An antibody Fv against an actinomycete 2'-5' RNA ligase

The starting design was an antibody Fv that sat across a helix and neighboring strands of the 2'-5' RNA ligase from Actinomycetes. All structures and outcomes here were predicted by computation, and none was measured.

Target: MAHSVELLLDADTDRTIRDRWDALTDVGIRSQAAHRGPSNRPHVTVAVAAAISAAVDAELTAVAATMLPLPCRIGAPVVFGHEPFVLARLVVPSAELLELQARIHRICLPHMTTGPFPHACPGSWTPHVTLARRLHAAQLERALPLAGDDLDATFVRLRRWDGDTKTEYALS

Starting design: VH: QVQLVQSGAEVKKPGASVKVSCKAFGYTFLNYNIHWVRQAPGQGLEWVGWIRPLSGKTNYAQKFQGRVTMTRDTSISTAYMELSRLRSDDTAVYYCARESLEKPPLDIWGQGTMVTVSS VL: DIQMTQSPSSVSASVGDRVTIACRASESVKNYLNWYQQRPGKAPQLLIYAASNLQSGVPSRFSGSGSGTDFTLTINSLQPEDFATYYCQQYYKYPYTFGGGTKLEIK

Folding the sequences together gives this model.
Amino acid sequence: MAHSVELLLDADTDRTIRDRWDALTDVGIRSQAAHRGPSNRPHVTVAVAAAISAAVDAELTAVAATMLPLPCRIGAPVVFGHEPFVLARLVVPSAELLELQARIHRICLPHMTTGPFPHACPGSWTPHVTLARRLHAAQLERALPLAGDDLDATFVRLRRWDGDTKTEYALS
Amino acid sequence: QVQLVQSGAEVKKPGASVKVSCKAFGYTFLNYNIHWVRQAPGQGLEWVGWIRPLSGKTNYAQKFQGRVTMTRDTSISTAYMELSRLRSDDTAVYYCARESLEKPPLDIWGQGTMVTVSS
Amino acid sequence: DIQMTQSPSSVSASVGDRVTIACRASESVKNYLNWYQQRPGKAPQLLIYAASNLQSGVPSRFSGSGSGTDFTLTINSLQPEDFATYYCQQYYKYPYTFGGGTKLEIK
């Protein structure tokens, strides 16, 4: 189970992305809507590791107070991996978003017991909002038209996710 | 106290333009969208569009595309709506209302600005 | 556009009565539905958001229910200040759209 630090989207964008999750479910594709619980919502993972200590929370709260709200753009659909695929929406990697991610990474790095996952390191990070996982090629073909249009959005909150206890901690 | 205060009533001739202002008090202007909603005499409510003061981005109902422009001045916490090429059926009270980026109800409304279009 | 239909268009009632007002959406708006009260000559005031959540400062005699396409505003034990026009409004998709209103009049 992984721990992560995550950016959350404005209510309008959150609603729009959840609508896309439901559209996928309506055609028989298991989307992120299948996850139950009040913590399930569209997000962008900015740091991820096997564990991240709660010691980061004070500094991350201060970063959130300085840099949020942050305008962003939800862009093209992107596909990760090979079959079974992950379908997501690209978040346009603005200079400000890349700086925010780099700052969060620097704060979290000393508090990650086995270090960061490689694709979450600055310079290697593809910011995205996940729509569906474990798609076979035929499912991907049906899913792409349902991914949604480009959106002008806003990051409004930061949270830490403890995947071992299934607990979220508000950082803003 | 939290409030939105709008500019005064306007009387215009067909073909003219009107610009209505909406000044915010008692809250952080950049944290809320500003919506514009109009109400013709004796009629219901009609959404015109919104502006996001943080970014300046706008969204207009298709009916008003090409005739409405929404702007803001963040230094004085003020939003503006300009409607051009006015016609008699644009006669209405125009309201501004705020919407939280996180909780989307239109929780605070301005007092309204009557715009009368007559020849 | 999502059309919002309110019924009835008007209702006459007495102080102390219970009144229900219906709102139907032309397609699902999930729970993204607000209710407003508008007194004559005044701006609308938010009563209920997200179908059933009471706005701060609104008396508990107001309640909202429903999801998807069918929604209800209920006013228990009407008071003199409740005689106004009531609007539903969806915020699921743009453009935001309002119901045609229900005028609540004193009998």

Numbering is sequential along each chain. The light chain faced the helix, gathering Tyr32, Tyr91, Tyr92 and Tyr96 around target Arg15. Heavy-chain Arg52 and Glu102 formed salt bridges with target Asp12 and Arg157, respectively, while heavy-chain Leu54 rested on target Pro69 and Pro71. Each candidate was made from, and compared with, the best design so far, called the template.

The first candidate had aspartate in place of heavy-chain Leu54, valine in place of light-chain Tyr92 and phenylalanine in place of light-chain Tyr96: a far worse binder, by prediction. No reliable pose emerged. Position 54, in CDR-H2, would have offered a charge to the nonpolar target prolines, and CDR-L3 lost the hydroxyls that had hydrogen-bonded to target Asp19 and Arg15. Any of these changes could have contributed.

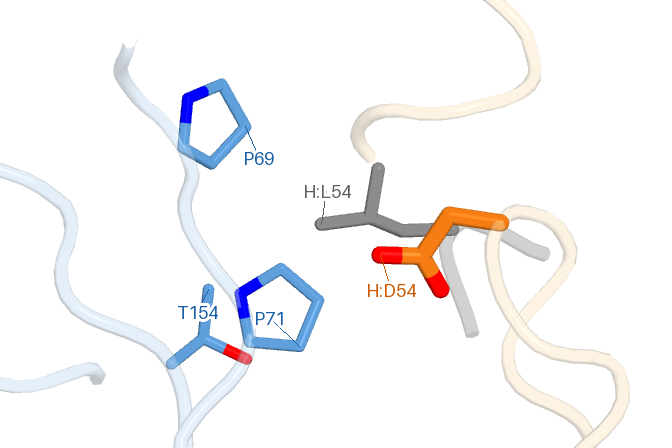
Aspartate in place of heavy-chain Leu54, overlaid on the template's pose near target Pro69, Pro71 and Thr154, with the old side chain gray, the new one orange and target residues blue. The close-ups each come from a single predicted structure, whose polar contacts are dashed; the discussion ignores those that don't recur across predictions.

As a variant of the unchanged template, methionine in place of light-chain Tyr32 was predicted to be a much weaker binder. This CDR-L1 tyrosine had lain against target Arg15, and the candidate could not be placed with confidence. An aromatic face suits arginine's flat, charged group, and a flexible methionine may have been a poor substitute.

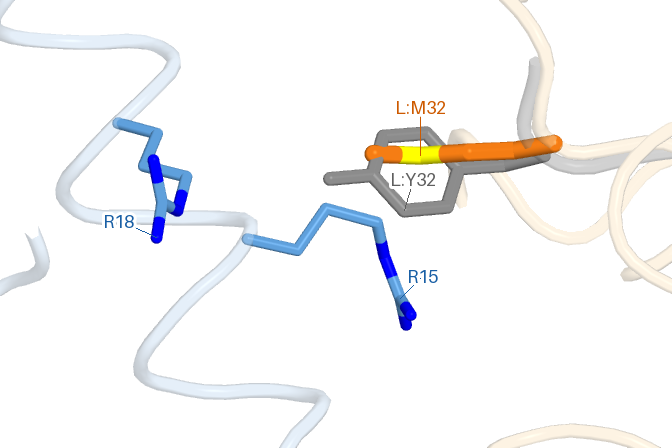
Methionine in place of light-chain Tyr32, beside target Arg15 and Arg18.

With glutamate in place of light-chain Tyr91, the complex was expected to be far less stable. In CDR-L3, Tyr91 had both touched target Arg15 and hydrogen-bonded to it through the backbone. An acid might seem a natural partner for arginine, but no dependable pose was found to show such a pairing. The starting design remained the template.

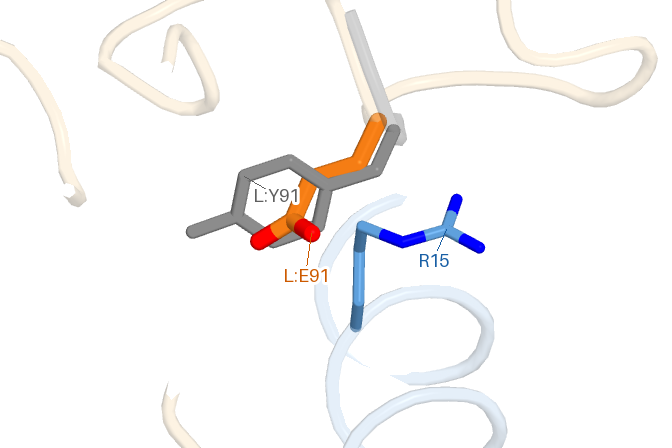
Glutamate in place of light-chain Tyr91, beside target Arg15.

As for methionine in place of heavy-chain Asn31 with valine in place of heavy-chain Leu54, the prediction was tighter binding. In CDR-H1, Asn31 had only grazed target Pro69, whereas methionine settled against both Pro69 and Val156. Valine kept contact with the target prolines. Heavy-chain Arg52 moved its hydrogen bond from the backbone of target Asp152 to Thr154. Added nonpolar packing plausibly outweighed two costs: light-chain Tyr96 lost its bond to target Arg15, and heavy-chain Glu99 came near the like-charged target Asp12. Neither replacement was tested alone, and both entered the template.

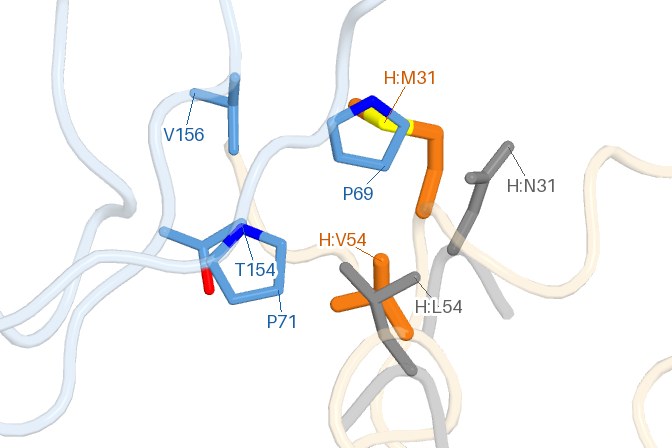
Methionine and valine in place of heavy-chain Asn31 and Leu54, with target Pro69, Pro71, Thr154 and Val156.

Next came aspartate in place of heavy-chain Glu102: probably a neutral change, by prediction. The shorter CDR-H3 acid still lay against target Val156 and Arg157 and kept the salt bridge, although heavy-chain Met31 slipped off target Val156. The template kept glutamate.

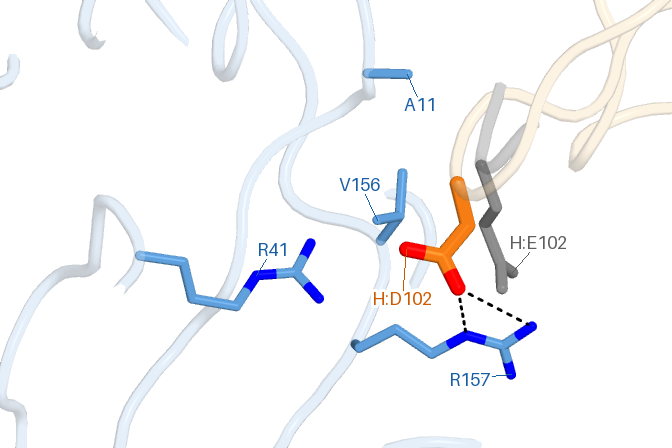
Aspartate in place of heavy-chain Glu102, near target Val156 and Arg157.

The candidate with isoleucine in place of heavy-chain Val54, phenylalanine in place of heavy-chain Leu106 and aspartate in place of light-chain Tyr32 was modelled as a much weaker binder. Isoleucine still met the target prolines, and position 106, in CDR-H3, had no lasting target contact before or after. Light-chain Asp32 gained a salt bridge to target Arg15, and light-chain Tyr92 a backbone hydrogen bond to it, but heavy-chain Met31 and Pro104 left target Val156 and Ala11, respectively. Losing the ring at position 32 may again have mattered, though the other replacements could not be cleared.

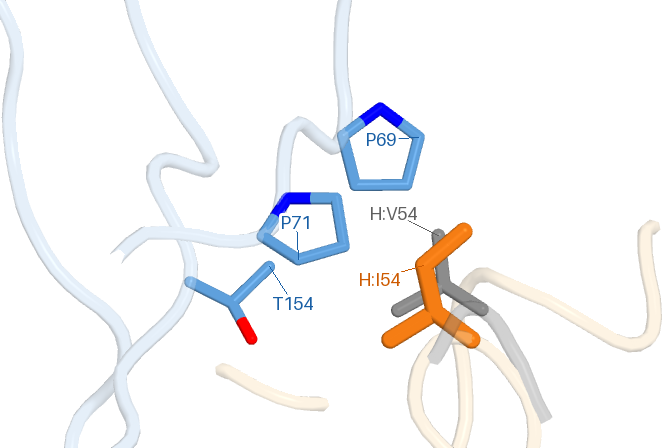
Isoleucine in place of heavy-chain Val54, with target Pro69, Pro71 and Thr154.

Once the heavy chain acquired methionine in place of Leu30, phenylalanine in place of Val54 and tryptophan in place of Glu102, the complex was predicted to be less stable. Position 30, in CDR-H1, still only brushed target Pro69. The phenylalanine extended its contacts to target Thr154, and the tryptophan to target Leu8 and Arg41. However, the salt bridge to target Arg157 disappeared, and heavy-chain Ser55 and Lys57 parted from target Pro71 and Asp152, breaking another. Extra bulk apparently did not repay those losses, and the template stood.

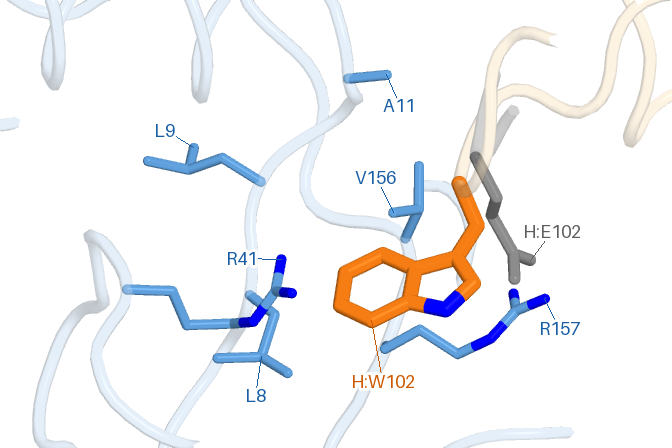
Tryptophan in place of heavy-chain Glu102, among target Leu8, Arg41, Val156 and Arg157.

For arginine in place of light-chain Tyr92, computed binding was tighter. In the template this tyrosine had leaned on target Arg15; the arginine instead formed a salt bridge with target Asp19, one helical turn along. A long, positive side chain seemed well matched to that acidic stretch, and the replacement was carried forward.

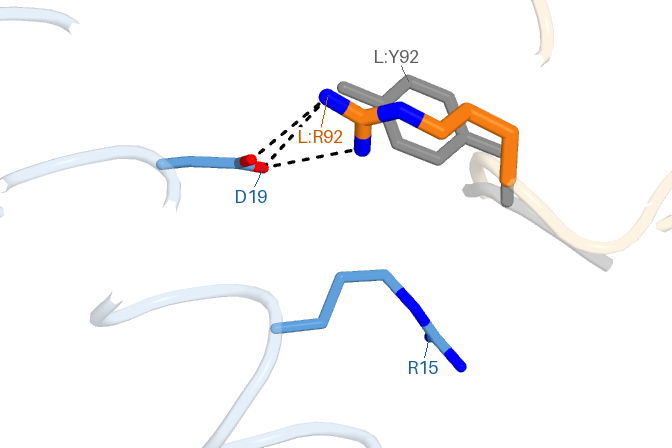
Arginine in place of light-chain Tyr92, with target Arg15 and Asp19.

Aspartate in place of heavy-chain Glu102 was then tried on this template: again a neutral change in predicted binding. Here both acids touched target Val156 and Arg157 without a salt bridge. Heavy-chain Met31 lost contact with target Val156, and heavy-chain Leu101 with target Thr154, at no evident cost. The replacement was not kept.

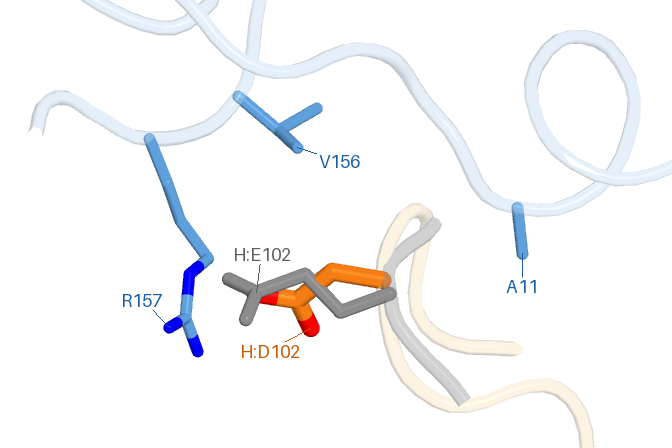
Aspartate in place of heavy-chain Glu102, with target Ala11, Val156 and Arg157.

A variant with asparagine in place of heavy-chain Thr28 and aspartate in place of light-chain Tyr91 was predicted to be about as effective a binder as the template. Position 28, in CDR-H1, made no consistent target contact either way. Light-chain Tyr91 by now only skimmed target Arg15, and aspartate made a backbone hydrogen bond to it. An acid was thus tolerable here, unlike the earlier glutamate, though side-chain length and the surrounding sequence both differed. Neither replacement was retained.

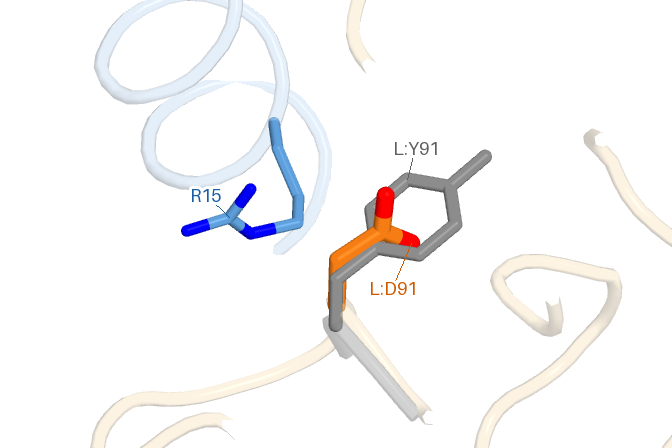
Aspartate in place of light-chain Tyr91, beside target Arg15.

Given lysine in place of heavy-chain Trp50, tyrosine in place of heavy-chain Leu101 and glutamate in place of light-chain Lys30, the complex was expected to be far less stable. Its pose was uncertain, leaving only the old contacts as clues. Trp50, in CDR-H2, had scarcely reached target Asp12. Leu101, in CDR-H3, had fitted against target Asp10, Thr154 and Val156, its backbone bonded to that of Ala11. Lys30, in CDR-L1, had paired with target Asp22. Crowding by the tyrosine or repulsion of the glutamate could have been responsible.

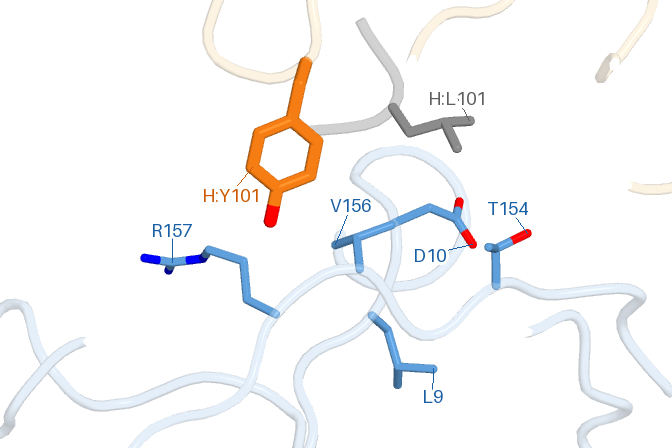
Tyrosine in place of heavy-chain Leu101, overlaid on the template's pose near target Asp10, Thr154 and Val156.

With leucine in place of heavy-chain Ser100 and aspartate in place of heavy-chain Glu102, modelled binding was much looser, and no trustworthy pose resulted. Ser100, in CDR-H3, had not steadily engaged the target, and the aspartate alone had been neutral. That pointed to the leucine or the combination, but the contacts offered no explanation. The template was unchanged.

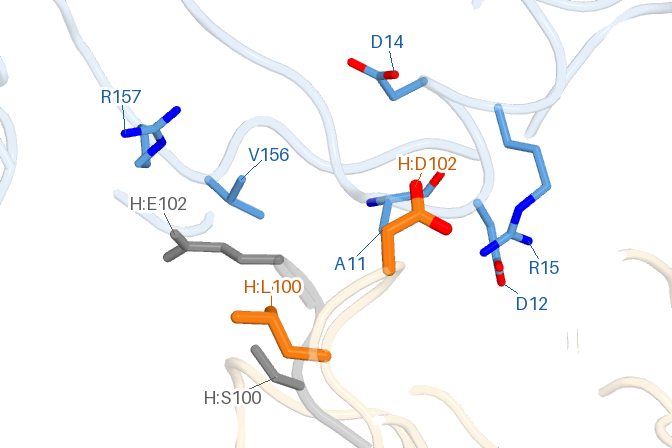
Leucine and aspartate in place of heavy-chain Ser100 and Glu102, overlaid on the template's pose near target Ala11, Asp12, Val156 and Arg157.

The next candidate combined methionine in place of heavy-chain Lys57 with the same leucine in place of Ser100 and aspartate in place of Glu102: a better binder, by prediction. In CDR-H2, methionine stayed against target Asp152 but gave up lysine's salt bridge. Heavy-chain Leu100 grazed target Arg157, with which heavy-chain Asp102 formed a salt bridge. Heavy-chain Leu101 traded target Asp10 and Thr154 for Pro69, heavy-chain Arg52 settled against target Asp10, and heavy-chain Glu99 no longer sat near target Asp12. Only the methionine distinguished this candidate from the previous one, so it made the difference in this setting, although its own contact did not reveal why. All three replacements joined the template.

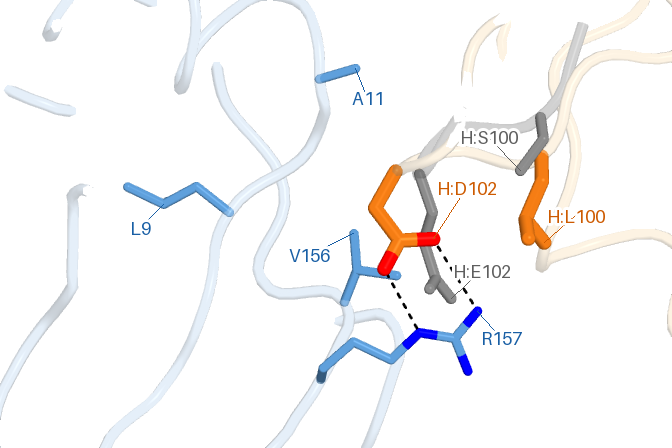
Leucine and aspartate in place of heavy-chain Ser100 and Glu102, with target Leu9, Ala11, Val156 and Arg157.

As a variant of this template, valine in place of heavy-chain Asp102 was computed to be a much weaker binder. Valine preserved the packing against target Val156 and Arg157 but could not form the salt bridge, and heavy-chain Leu101 came away from target Pro69. Because the two side chains are similar in size, the lost charge was the likeliest cause.

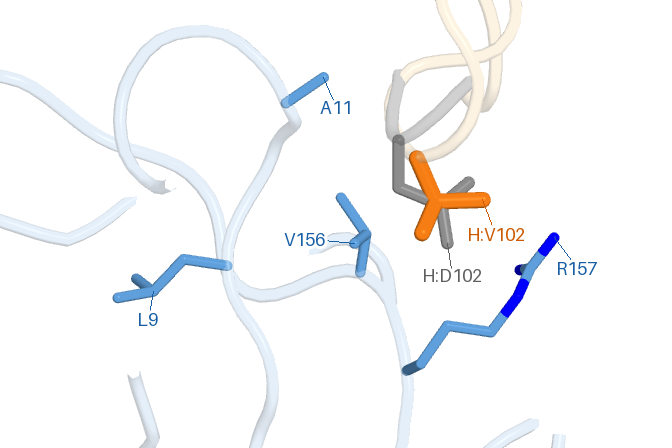
Valine in place of heavy-chain Asp102, near target Val156 and Arg157.

When the binder took glycine in place of light-chain Arg92, the complex was predicted to be less stable. Glycine lost the salt bridge to target Asp19 and made only glancing contact with target Arg15. The bridge between heavy-chain Arg52 and target Asp12 also vanished, suggesting that the effect spread beyond one loop. The template kept its arginine.

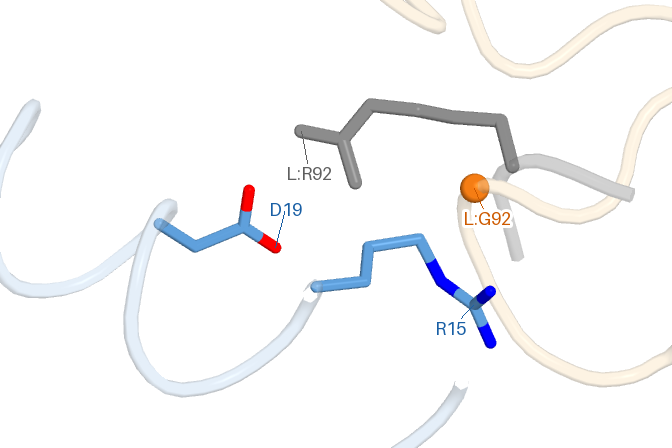
Glycine in place of light-chain Arg92, with target Arg15 and Asp19.

For phenylalanine in place of heavy-chain Leu100, valine in place of heavy-chain Leu101 and alanine in place of light-chain Tyr32, the prediction was much looser binding. The candidate could not be positioned reliably. Leu100 had been marginal at the interface, but shortening Leu101 may have disturbed its fit against target Pro69 and Val156, and alanine removed the ring beside target Arg15. These effects could not be separated.

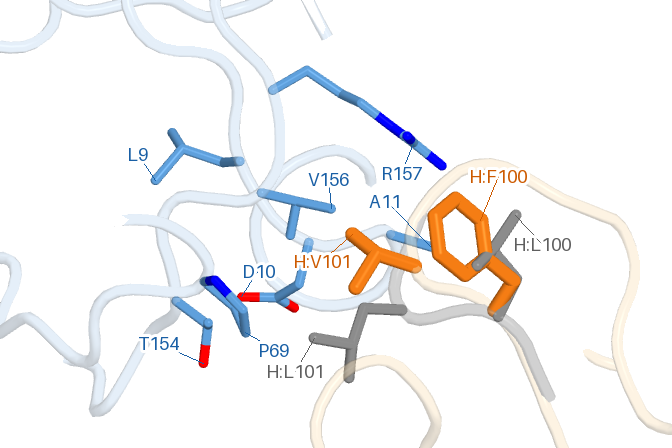
Phenylalanine and valine in place of heavy-chain Leu100 and Leu101, overlaid on the template's pose near target Ala11, Pro69, Val156 and Arg157.

The best design overall therefore carried heavy-chain Met31, Val54, Met57, Leu100 and Asp102, with light-chain Arg92. It was predicted to bind far better than the start, through a confidently modelled interface.

Final design: VH: QVQLVQSGAEVKKPGASVKVSCKAFGYTFLMYNIHWVRQAPGQGLEWVGWIRPVSGMTNYAQKFQGRVTMTRDTSISTAYMELSRLRSDDTAVYYCARELLDKPPLDIWGQGTMVTVSS VL: DIQMTQSPSSVSASVGDRVTIACRASESVKNYLNWYQQRPGKAPQLLIYAASNLQSGVPSRFSGSGSGTDFTLTINSLQPEDFATYYCQQYRKYPYTFGGGTKLEIK

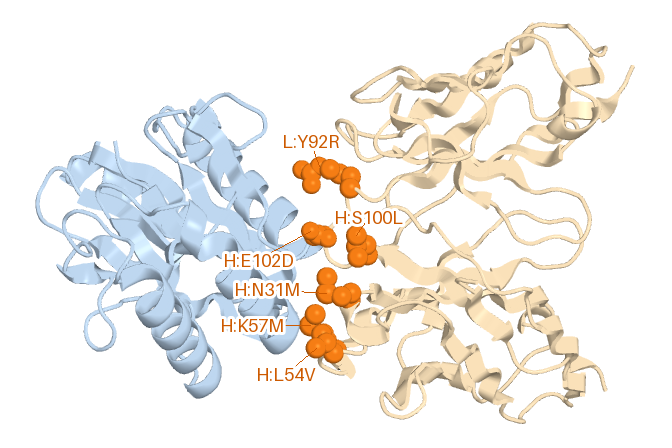
The whole final complex, with the target pale blue, the binder pale orange and side chains that differ from the start as orange spheres.

Taken together, the predictions favored nonpolar packing on one part of this target and matched charges around it. Target Pro69, Pro71 and Val156 suited aliphatic side chains at heavy-chain positions 31, 54 and 101, the last also bonding backbone to backbone with target Ala11. Target Arg157 called for an acid at heavy-chain 102. Along the helix, target Asp12, Asp19 and Asp22 were met by positive residues at heavy-chain 52 and light-chain 92 and 30, while light-chain Tyr94 hydrogen-bonded to target Asp12 and light-chain Tyr32 covered target Arg15.

The predictions argued against removing that Tyr32 ring, giving up the charge at heavy-chain 102 or light-chain 92, or placing glutamate at light-chain 91. Leucine at heavy-chain 100 was favored only alongside methionine at heavy-chain 57. Neither added bulk nor a new salt bridge guaranteed a predicted gain, so each was best judged by what happened across the whole interface.